The surface this antibody covers is made of loops. It lies on an SLH domain-containing protein from unclassified Bacillota, and our sequence may be just one domain of that protein. The structures are all models, so every effect on binding that we discuss is a prediction.

Here is the target: MNAPVSRAEFVHILYGSMPADRYTARNSVSDNAIPDVKTGDAYAAEIYAFYRAGILTGSDQSGTFRPASSIQRCEVAAILVRMFTEAERVSITLN

And here is the starting antibody Fv: VH: QVQLVQSGAEVKKPGSSVKVSCKVSGGSFGDNRINWVRQAPGQGLEWMGRIIPGYDNTNYAQKFQGRVTITADESTSTAYMELSSLRSEDTAVYYCARRDEEDGLSIWGQGTMVTVSS VL: DIQMTQSPSSLSASVGDRVTITCQASQDIRKFLNWYQHKPGKAPNLLISDASTLQTGVPSRFSGSGSGTHFTFTISSLQPEDIATYYCQHTFKSPPWTFGQGTKLEIK

A model of the two together, with the target as the first chain:
Amino acid sequence: MNAPVSRAEFVHILYGSMPADRYTARNSVSDNAIPDVKTGDAYAAEIYAFYRAGILTGSDQSGTFRPASSIQRCEVAAILVRMFTEAERVSITLN
Amino acid sequence: QVQLVQSGAEVKKPGSSVKVSCKVSGGSFGDNRINWVRQAPGQGLEWMGRIIPGYDNTNYAQKFQGRVTITADESTSTAYMELSSLRSEDTAVYYCARRDEEDGLSIWGQGTMVTVSS
Amino acid sequence: DIQMTQSPSSLSASVGDRVTITCQASQDIRKFLNWYQHKPGKAPNLLISDASTLQTGVPSRFSGSGSGTHFTFTISSLQPEDIATYYCQHTFKSPPWTFGQGTKLEIK
């Protein structure tokens, strides 16, 4: 049985699919500002890079990520579109 | 209307601790970050830290790291800032504040004067 | 830490004057800069967010501009009720969300 890929693991895999200079920061998302992702957590640097680039915005107005949850197919599609299409990236601010 | 109501003024001796409360009314507590900012007499505004209630997620200015503890009690919609090992330089008005929809701290408590004197 | 330097530290002007206050960041903070008004005995009041976004209920005589490391705050026609200390603050990347040292504005 294949274990589901967590949202954090999925971000890690996708982050590595392009050079890091493709993730230009556009959003102010401070360290520890994602409610359930602290800077010492697994894959935190990559998750924060995606929030800062506007590729991820969280699951609610607080920016909650849910790192251990399974990722849905519609979420994968949204992330991929934003990775390849900068015009689709989203503005958020989390302090 | 969201309001932040702080506890009353305090007079403390050097070396002691102070715990200031900030009660949120008229809005959501758990979905918002509570920031703490102080102003010493004749000085500017100084950001101290903040908490994301519900996740016990805190962030502190390095200057206060090890002396400041910010907590929240969701059952009473109240955030707390505790500053230990007080010095005379800690004499200040302490504010809690939060954002609304946009960046920036648009909602402020009334301030709590803390005086540290021997 | 990102340092925020305001100029001037204090300023006297007449009612009706155009007042300009500047804020310089020690590194590029993009547009992530806020302006506050602080009157004695009151809590600070947010006037402008994200360099130029005027807050609801703030008079249109207040404006902000700039990006990167240089920012400008302007009162187009000074009113008596504008006597206050004004602060810039960045919210870029990492705490602390440092304030400028303030600009005390007085009426001649």

Numbering runs sequentially along each chain, without an antibody numbering scheme. At the start, the heavy chain covers the target loop from D31 to K38, along with target S62, T93 and N95, while the light chain lies mainly along target A25 to S30. We compare each variant with the reference, meaning the best design so far.

## Heavy-chain R33T

We begin with heavy-chain R33T, in CDR-H1, and it gives a large predicted loss. In the reference, this arginine hydrogen-bonds to the backbone of target A33 and S62, bridging separate loops. With threonine, the model finds no reliable placement for the antibody. Threonine is probably too short to span that gap.

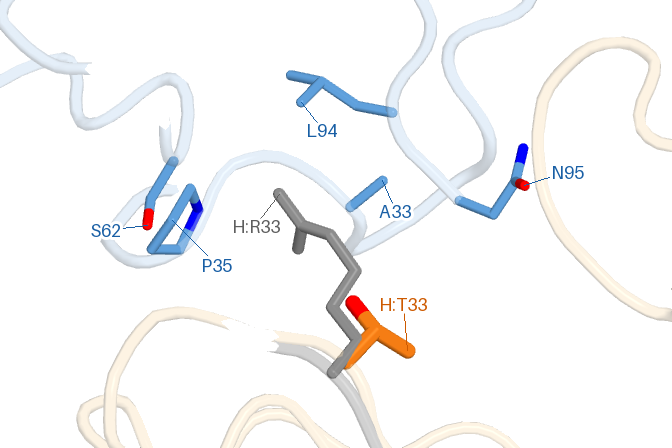
Heavy-chain R33T is overlaid on the reference pose near target A33, P35 and S62, with the old side chain gray, the new one orange and target residues blue. Each close-up shows one of several predicted models, with close polar atoms joined by dashes; the description keeps to bonds found in a majority of the models.

## Heavy-chain N57W

With heavy-chain N57W, in CDR-H2, predicted affinity is much lower. The asparagine hydrogen-bonds to the backbone of target N32, I34 and P35 and rests against target K38. A small amide can both donate and accept hydrogen bonds at close quarters. Tryptophan presumably cannot reproduce that pattern, and the binding arrangement becomes uncertain.

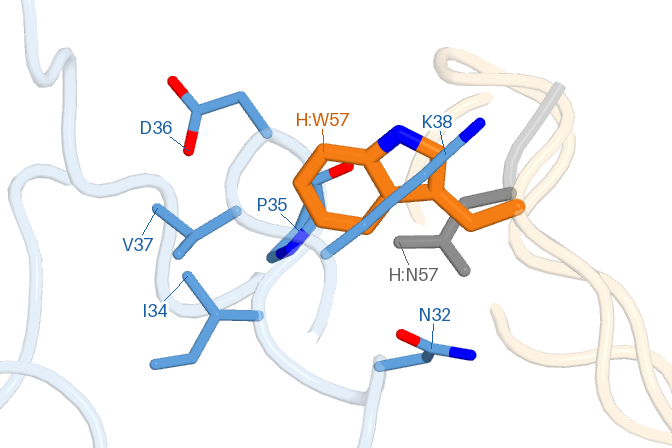
Heavy-chain N57W is overlaid on the reference pose beside target N32, I34, P35 and K38.

## Heavy-chain R99E

Heavy-chain R99E, in CDR-H3, comes out far behind in the prediction. The arginine donates a hydrogen bond to the backbone of target T93. Glutamate reverses the charge and cannot donate to a carbonyl, which may be why no dependable complex emerges.

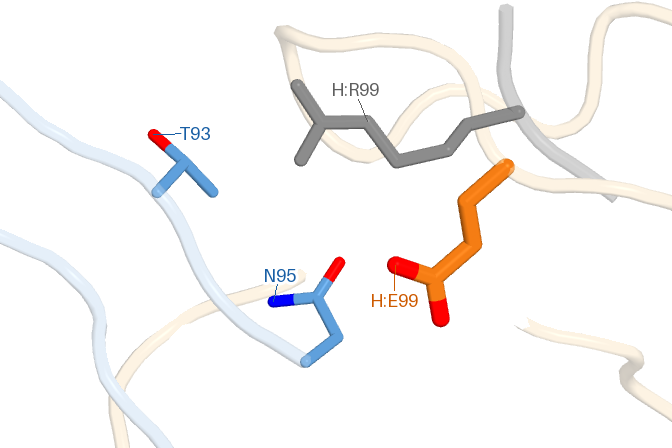
Heavy-chain R99E is overlaid on the reference pose near target T93 and N95.

## Heavy-chain D56I

Heavy-chain D56I, back in CDR-H2, is predicted to bind worse. Aspartate and isoleucine both only graze target K38, so the contacts do not explain the loss. A negative charge near that lysine may help, or aspartate may better suit the shape of the CDR.

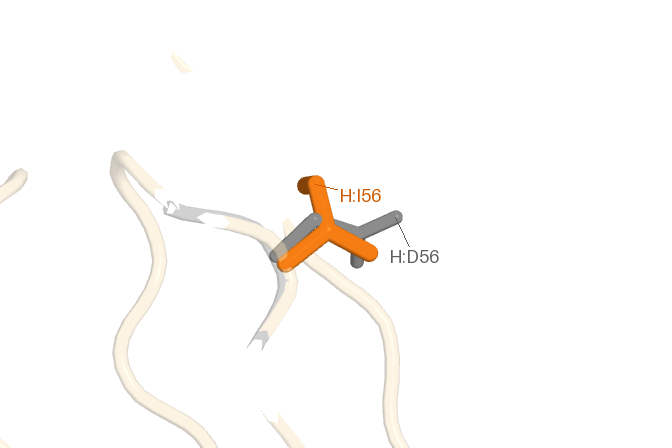
Heavy-chain D56I is shown with no target residue close enough to draw.

## Heavy-chain N57T

Heavy-chain N57T brings a large predicted loss. The model cannot settle on a complex in which to find the asparagine's bonds to target N32, I34 and P35. Since small, polar threonine fares as badly as tryptophan, bulk alone is not the explanation. The site seems to need the geometry of the amide.

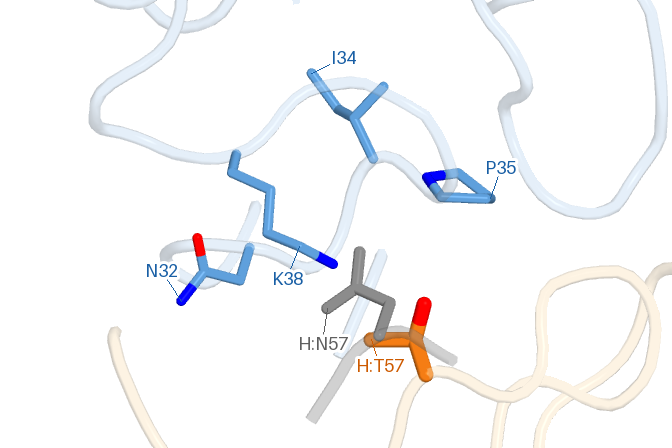
Heavy-chain N57T is shown with target N32, I34, P35 and K38.

## Light-chain K93N

For light-chain K93N, in CDR-L3, predicted affinity is about the same, and the reference stays. The lysine binds target S28 through its own backbone, which asparagine also does, adding a similar bond to target S30. Elsewhere, heavy-chain Y55 gains a hydrogen bond to target T64, and heavy-chain R50 stops packing against target N95. A contact made by the backbone plausibly leaves the side chain some freedom.

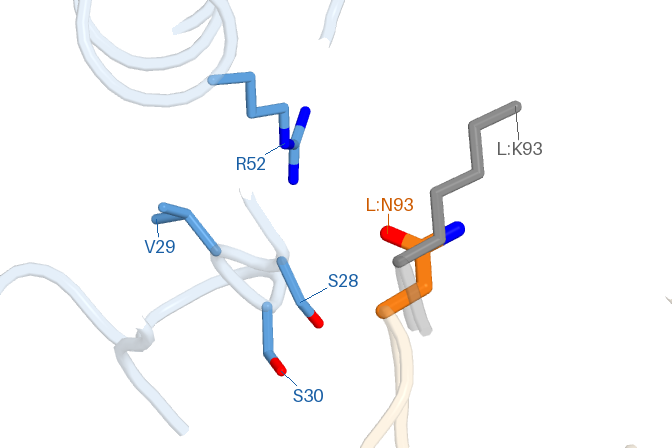
Light-chain K93N is shown with target S28, V29, S30 and R52.

## Heavy-chain D103Q

Heavy-chain D103Q, in CDR-H3, comes out level in the prediction and is not kept. Both side chains lie against target T93, and the backbone of light-chain K93 picks up a bond to target S30. The negative charge here appears dispensable.

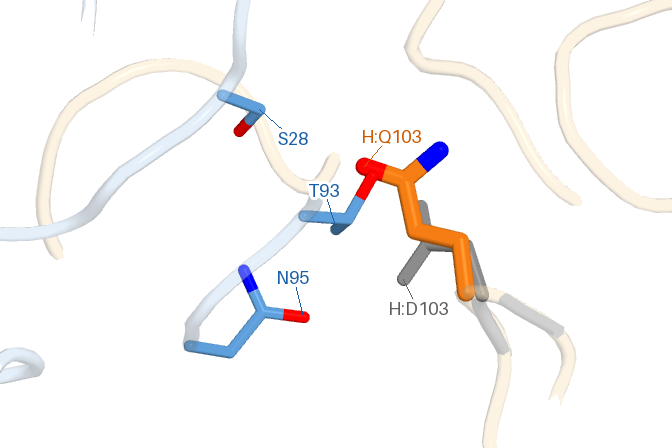
Heavy-chain D103Q is shown with target S28, T93 and N95.

## Heavy-chain R99H

With heavy-chain R99H we see a predicted loss, though a milder one than with glutamate. The bond to the target T93 backbone disappears, and histidine makes no lasting contact. Heavy-chain D103 gains a hydrogen bond to target N95, light-chain K93 trades its backbone bond with target S28 for one with target D31, and light-chain R30 stops packing on target R26. Together, the two substitutions suggest that this position needs arginine's reach and perhaps its charge.

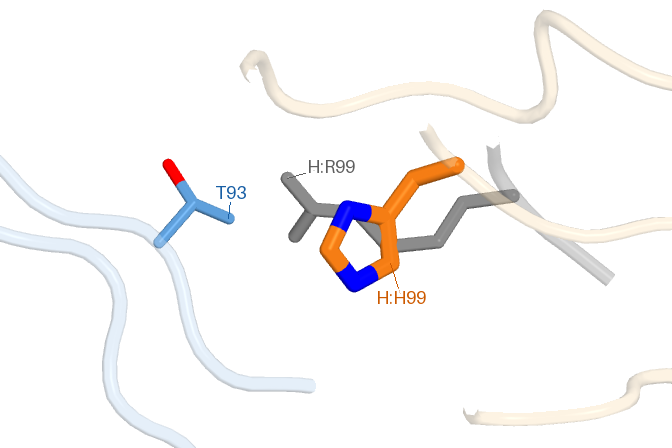
Heavy-chain R99H is shown beside target T93.

## Heavy-chain R33N

Heavy-chain R33N is predicted to bind much worse. As with threonine, no trustworthy complex forms. Asparagine can donate hydrogen bonds, but it apparently takes a long, charged side chain to hold the backbone of both target A33 and S62.

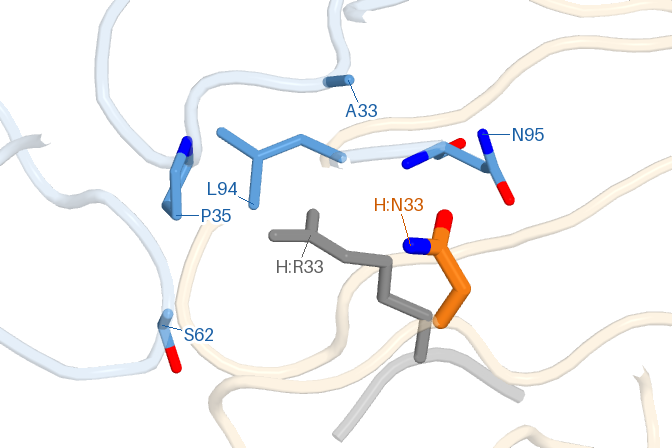
Heavy-chain R33N is overlaid on the reference pose near target A33, P35 and S62.

## Heavy-chain R50Y + I52V

The pair heavy-chain R50Y + I52V, both in CDR-H2, falls far behind in the prediction. In the reference, the arginine hydrogen-bonds to the backbone of target N32 and N95, and the isoleucine sits against target A33 and P35. Tyrosine removes a charged donor and valine shortens a hydrophobic contact. The variant has no reliable placement, and we cannot divide the blame between the edits.

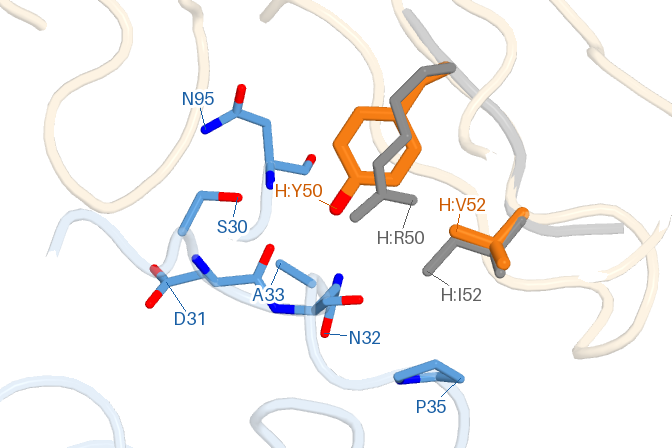
Heavy-chain R50Y + I52V is overlaid on the reference pose near target N32, A33, P35 and N95.

## Heavy-chain I52L

For heavy-chain I52L alone, predicted affinity is far lower, and the model is again unsure where the antibody sits. Leucine has the same size and hydrophobic character as isoleucine but branches one carbon farther out. The fit against target A33 and P35 therefore seems to depend on exact shape.

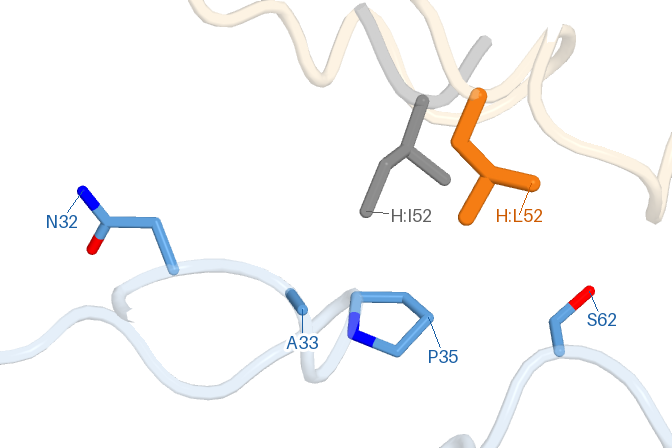
Heavy-chain I52L is shown with target N32, A33, P35 and S62.

## Heavy-chain E101K + light-chain T91S

Heavy-chain E101K + light-chain T91S, in CDR-H3 and CDR-L3, yields a predicted gain and becomes the reference. The glutamate has no persistent target contact, while the lysine just brushes target Q61. Serine keeps the bond that threonine's backbone makes to target S28. Heavy-chain N32 gains a backbone bond to target S62, and heavy-chain R50 loses its packing on target N95. A positive charge may suit the neighborhood of target D60, but the contacts change little, and neither edit can take the credit alone.

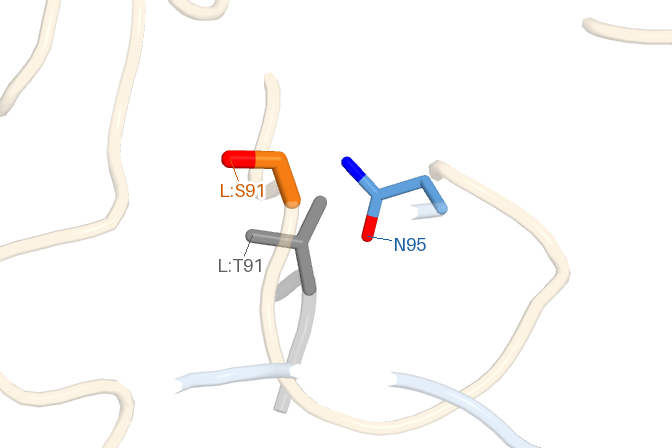
Light-chain T91S is shown with target N95.

## Light-chain R30Y + F32Y

Light-chain R30Y + F32Y, in CDR-L1, comes out behind the new reference in the prediction. The arginine packs on target R26 and bonds to its backbone, whereas its replacement has no consistent contact. Light-chain Y32 keeps the phenylalanine's packing on target S28 and adds its own bond to the target R26 backbone. Heavy-chain N32 also loses its bond to target S62. The new hydroxyl may not make up for the missing arginine, though the edits are not tested separately.

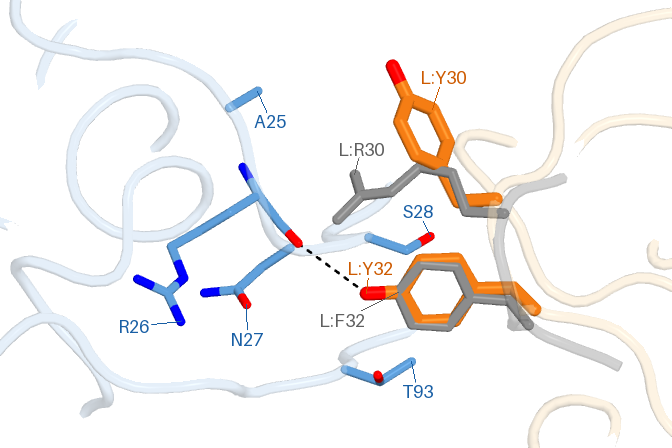
Light-chain R30Y + F32Y is shown with target A25, R26, N27 and S28.

## Heavy-chain L105G

Heavy-chain L105G, in CDR-H3, is predicted to bind better, and we carry it forward. Neither residue has a sustained contact with the target, so the effect is probably indirect, perhaps through letting the CDR settle differently. Heavy-chain G30 replaces heavy-chain N32 in making a backbone bond to target S62. Heavy-chain D31 and R33 gain packing on target Q61 and L94, respectively, while heavy-chain Y55 and N57 lose theirs on target D36 and K38.

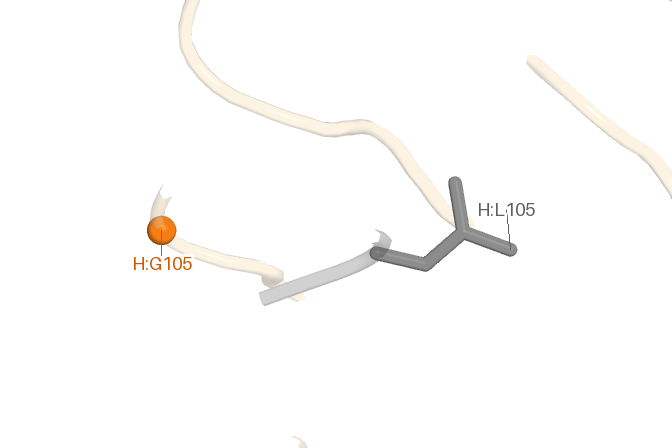
Heavy-chain L105G is shown with the previous binder overlaid on the new pose and no target residue close enough to draw.

## Light-chain W97L

Light-chain W97L, in CDR-L3, produces a large predicted gain and is kept. The tryptophan lies against target S30, whereas leucine lies against target N95. Heavy-chain R50 gives up a hydrogen bond to target S30, bonds to the backbone of target D31 and packs on target A33. Heavy-chain D31 shifts its packing from target Q61 to S62, and heavy-chain R33 leaves target L94. The smaller hydrophobic side chain may give the target loop room to seat against the heavy chain.

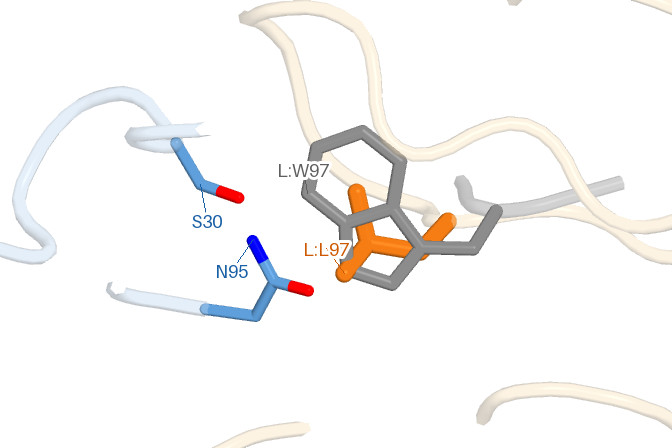
Light-chain W97L is shown with target S30 and N95.

That variant is our best overall, far ahead of the start in the prediction and with a confidently modelled interface. It carries heavy-chain E101K + L105G and light-chain T91S + W97L.

Its sequence is: VH: QVQLVQSGAEVKKPGSSVKVSCKVSGGSFGDNRINWVRQAPGQGLEWMGRIIPGYDNTNYAQKFQGRVTITADESTSTAYMELSSLRSEDTAVYYCARRDKEDGGSIWGQGTMVTVSS VL: DIQMTQSPSSLSASVGDRVTITCQASQDIRKFLNWYQHKPGKAPNLLISDASTLQTGVPSRFSGSGSGTHFTFTISSLQPEDIATYYCQHSFKSPPLTFGQGTKLEIK

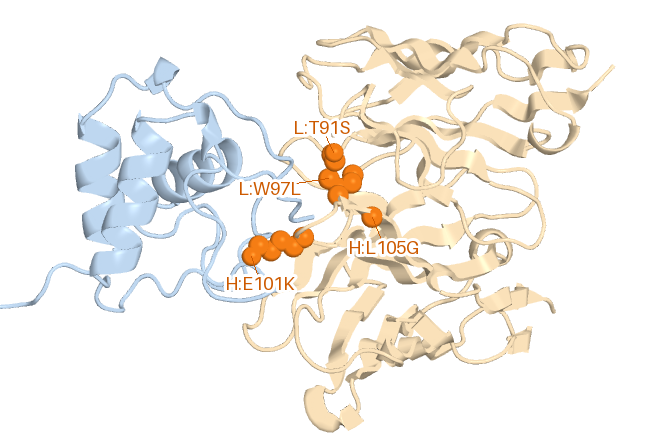
The whole final complex has the target in pale blue, the binder in pale orange and the side chains that differ from the start as orange spheres.

So what does this target want? The predictions favor side chains that reach the exposed backbone of its loops. Heavy-chain R33 bridges target A33 and S62, R50 holds target D31 and N95, and the amide of N57 fits target N32 and P35. They also favor isoleucine at heavy-chain 52, against target A33 and P35, aspartate at heavy-chain 56 by target K38, and arginine at heavy-chain 99 beside target T93. In the final model, heavy-chain K101 is well engaged too, bonding to the backbone of target T57 and D60 and packing on target I92 and L94.

On the light chain, F32 covers target A25 to S28, S91 bonds to target S28, and leucine is preferred to tryptophan at 97, next to target N95. Glycine is favored at heavy-chain 105, and light-chain 93 and heavy-chain 103 tolerate the polar swaps tried. The predictions advise against putting tyrosines at light-chain 30 and 32 together, shortening heavy-chain R33 or R99, or replacing heavy-chain I52 or N57, even with a close relative.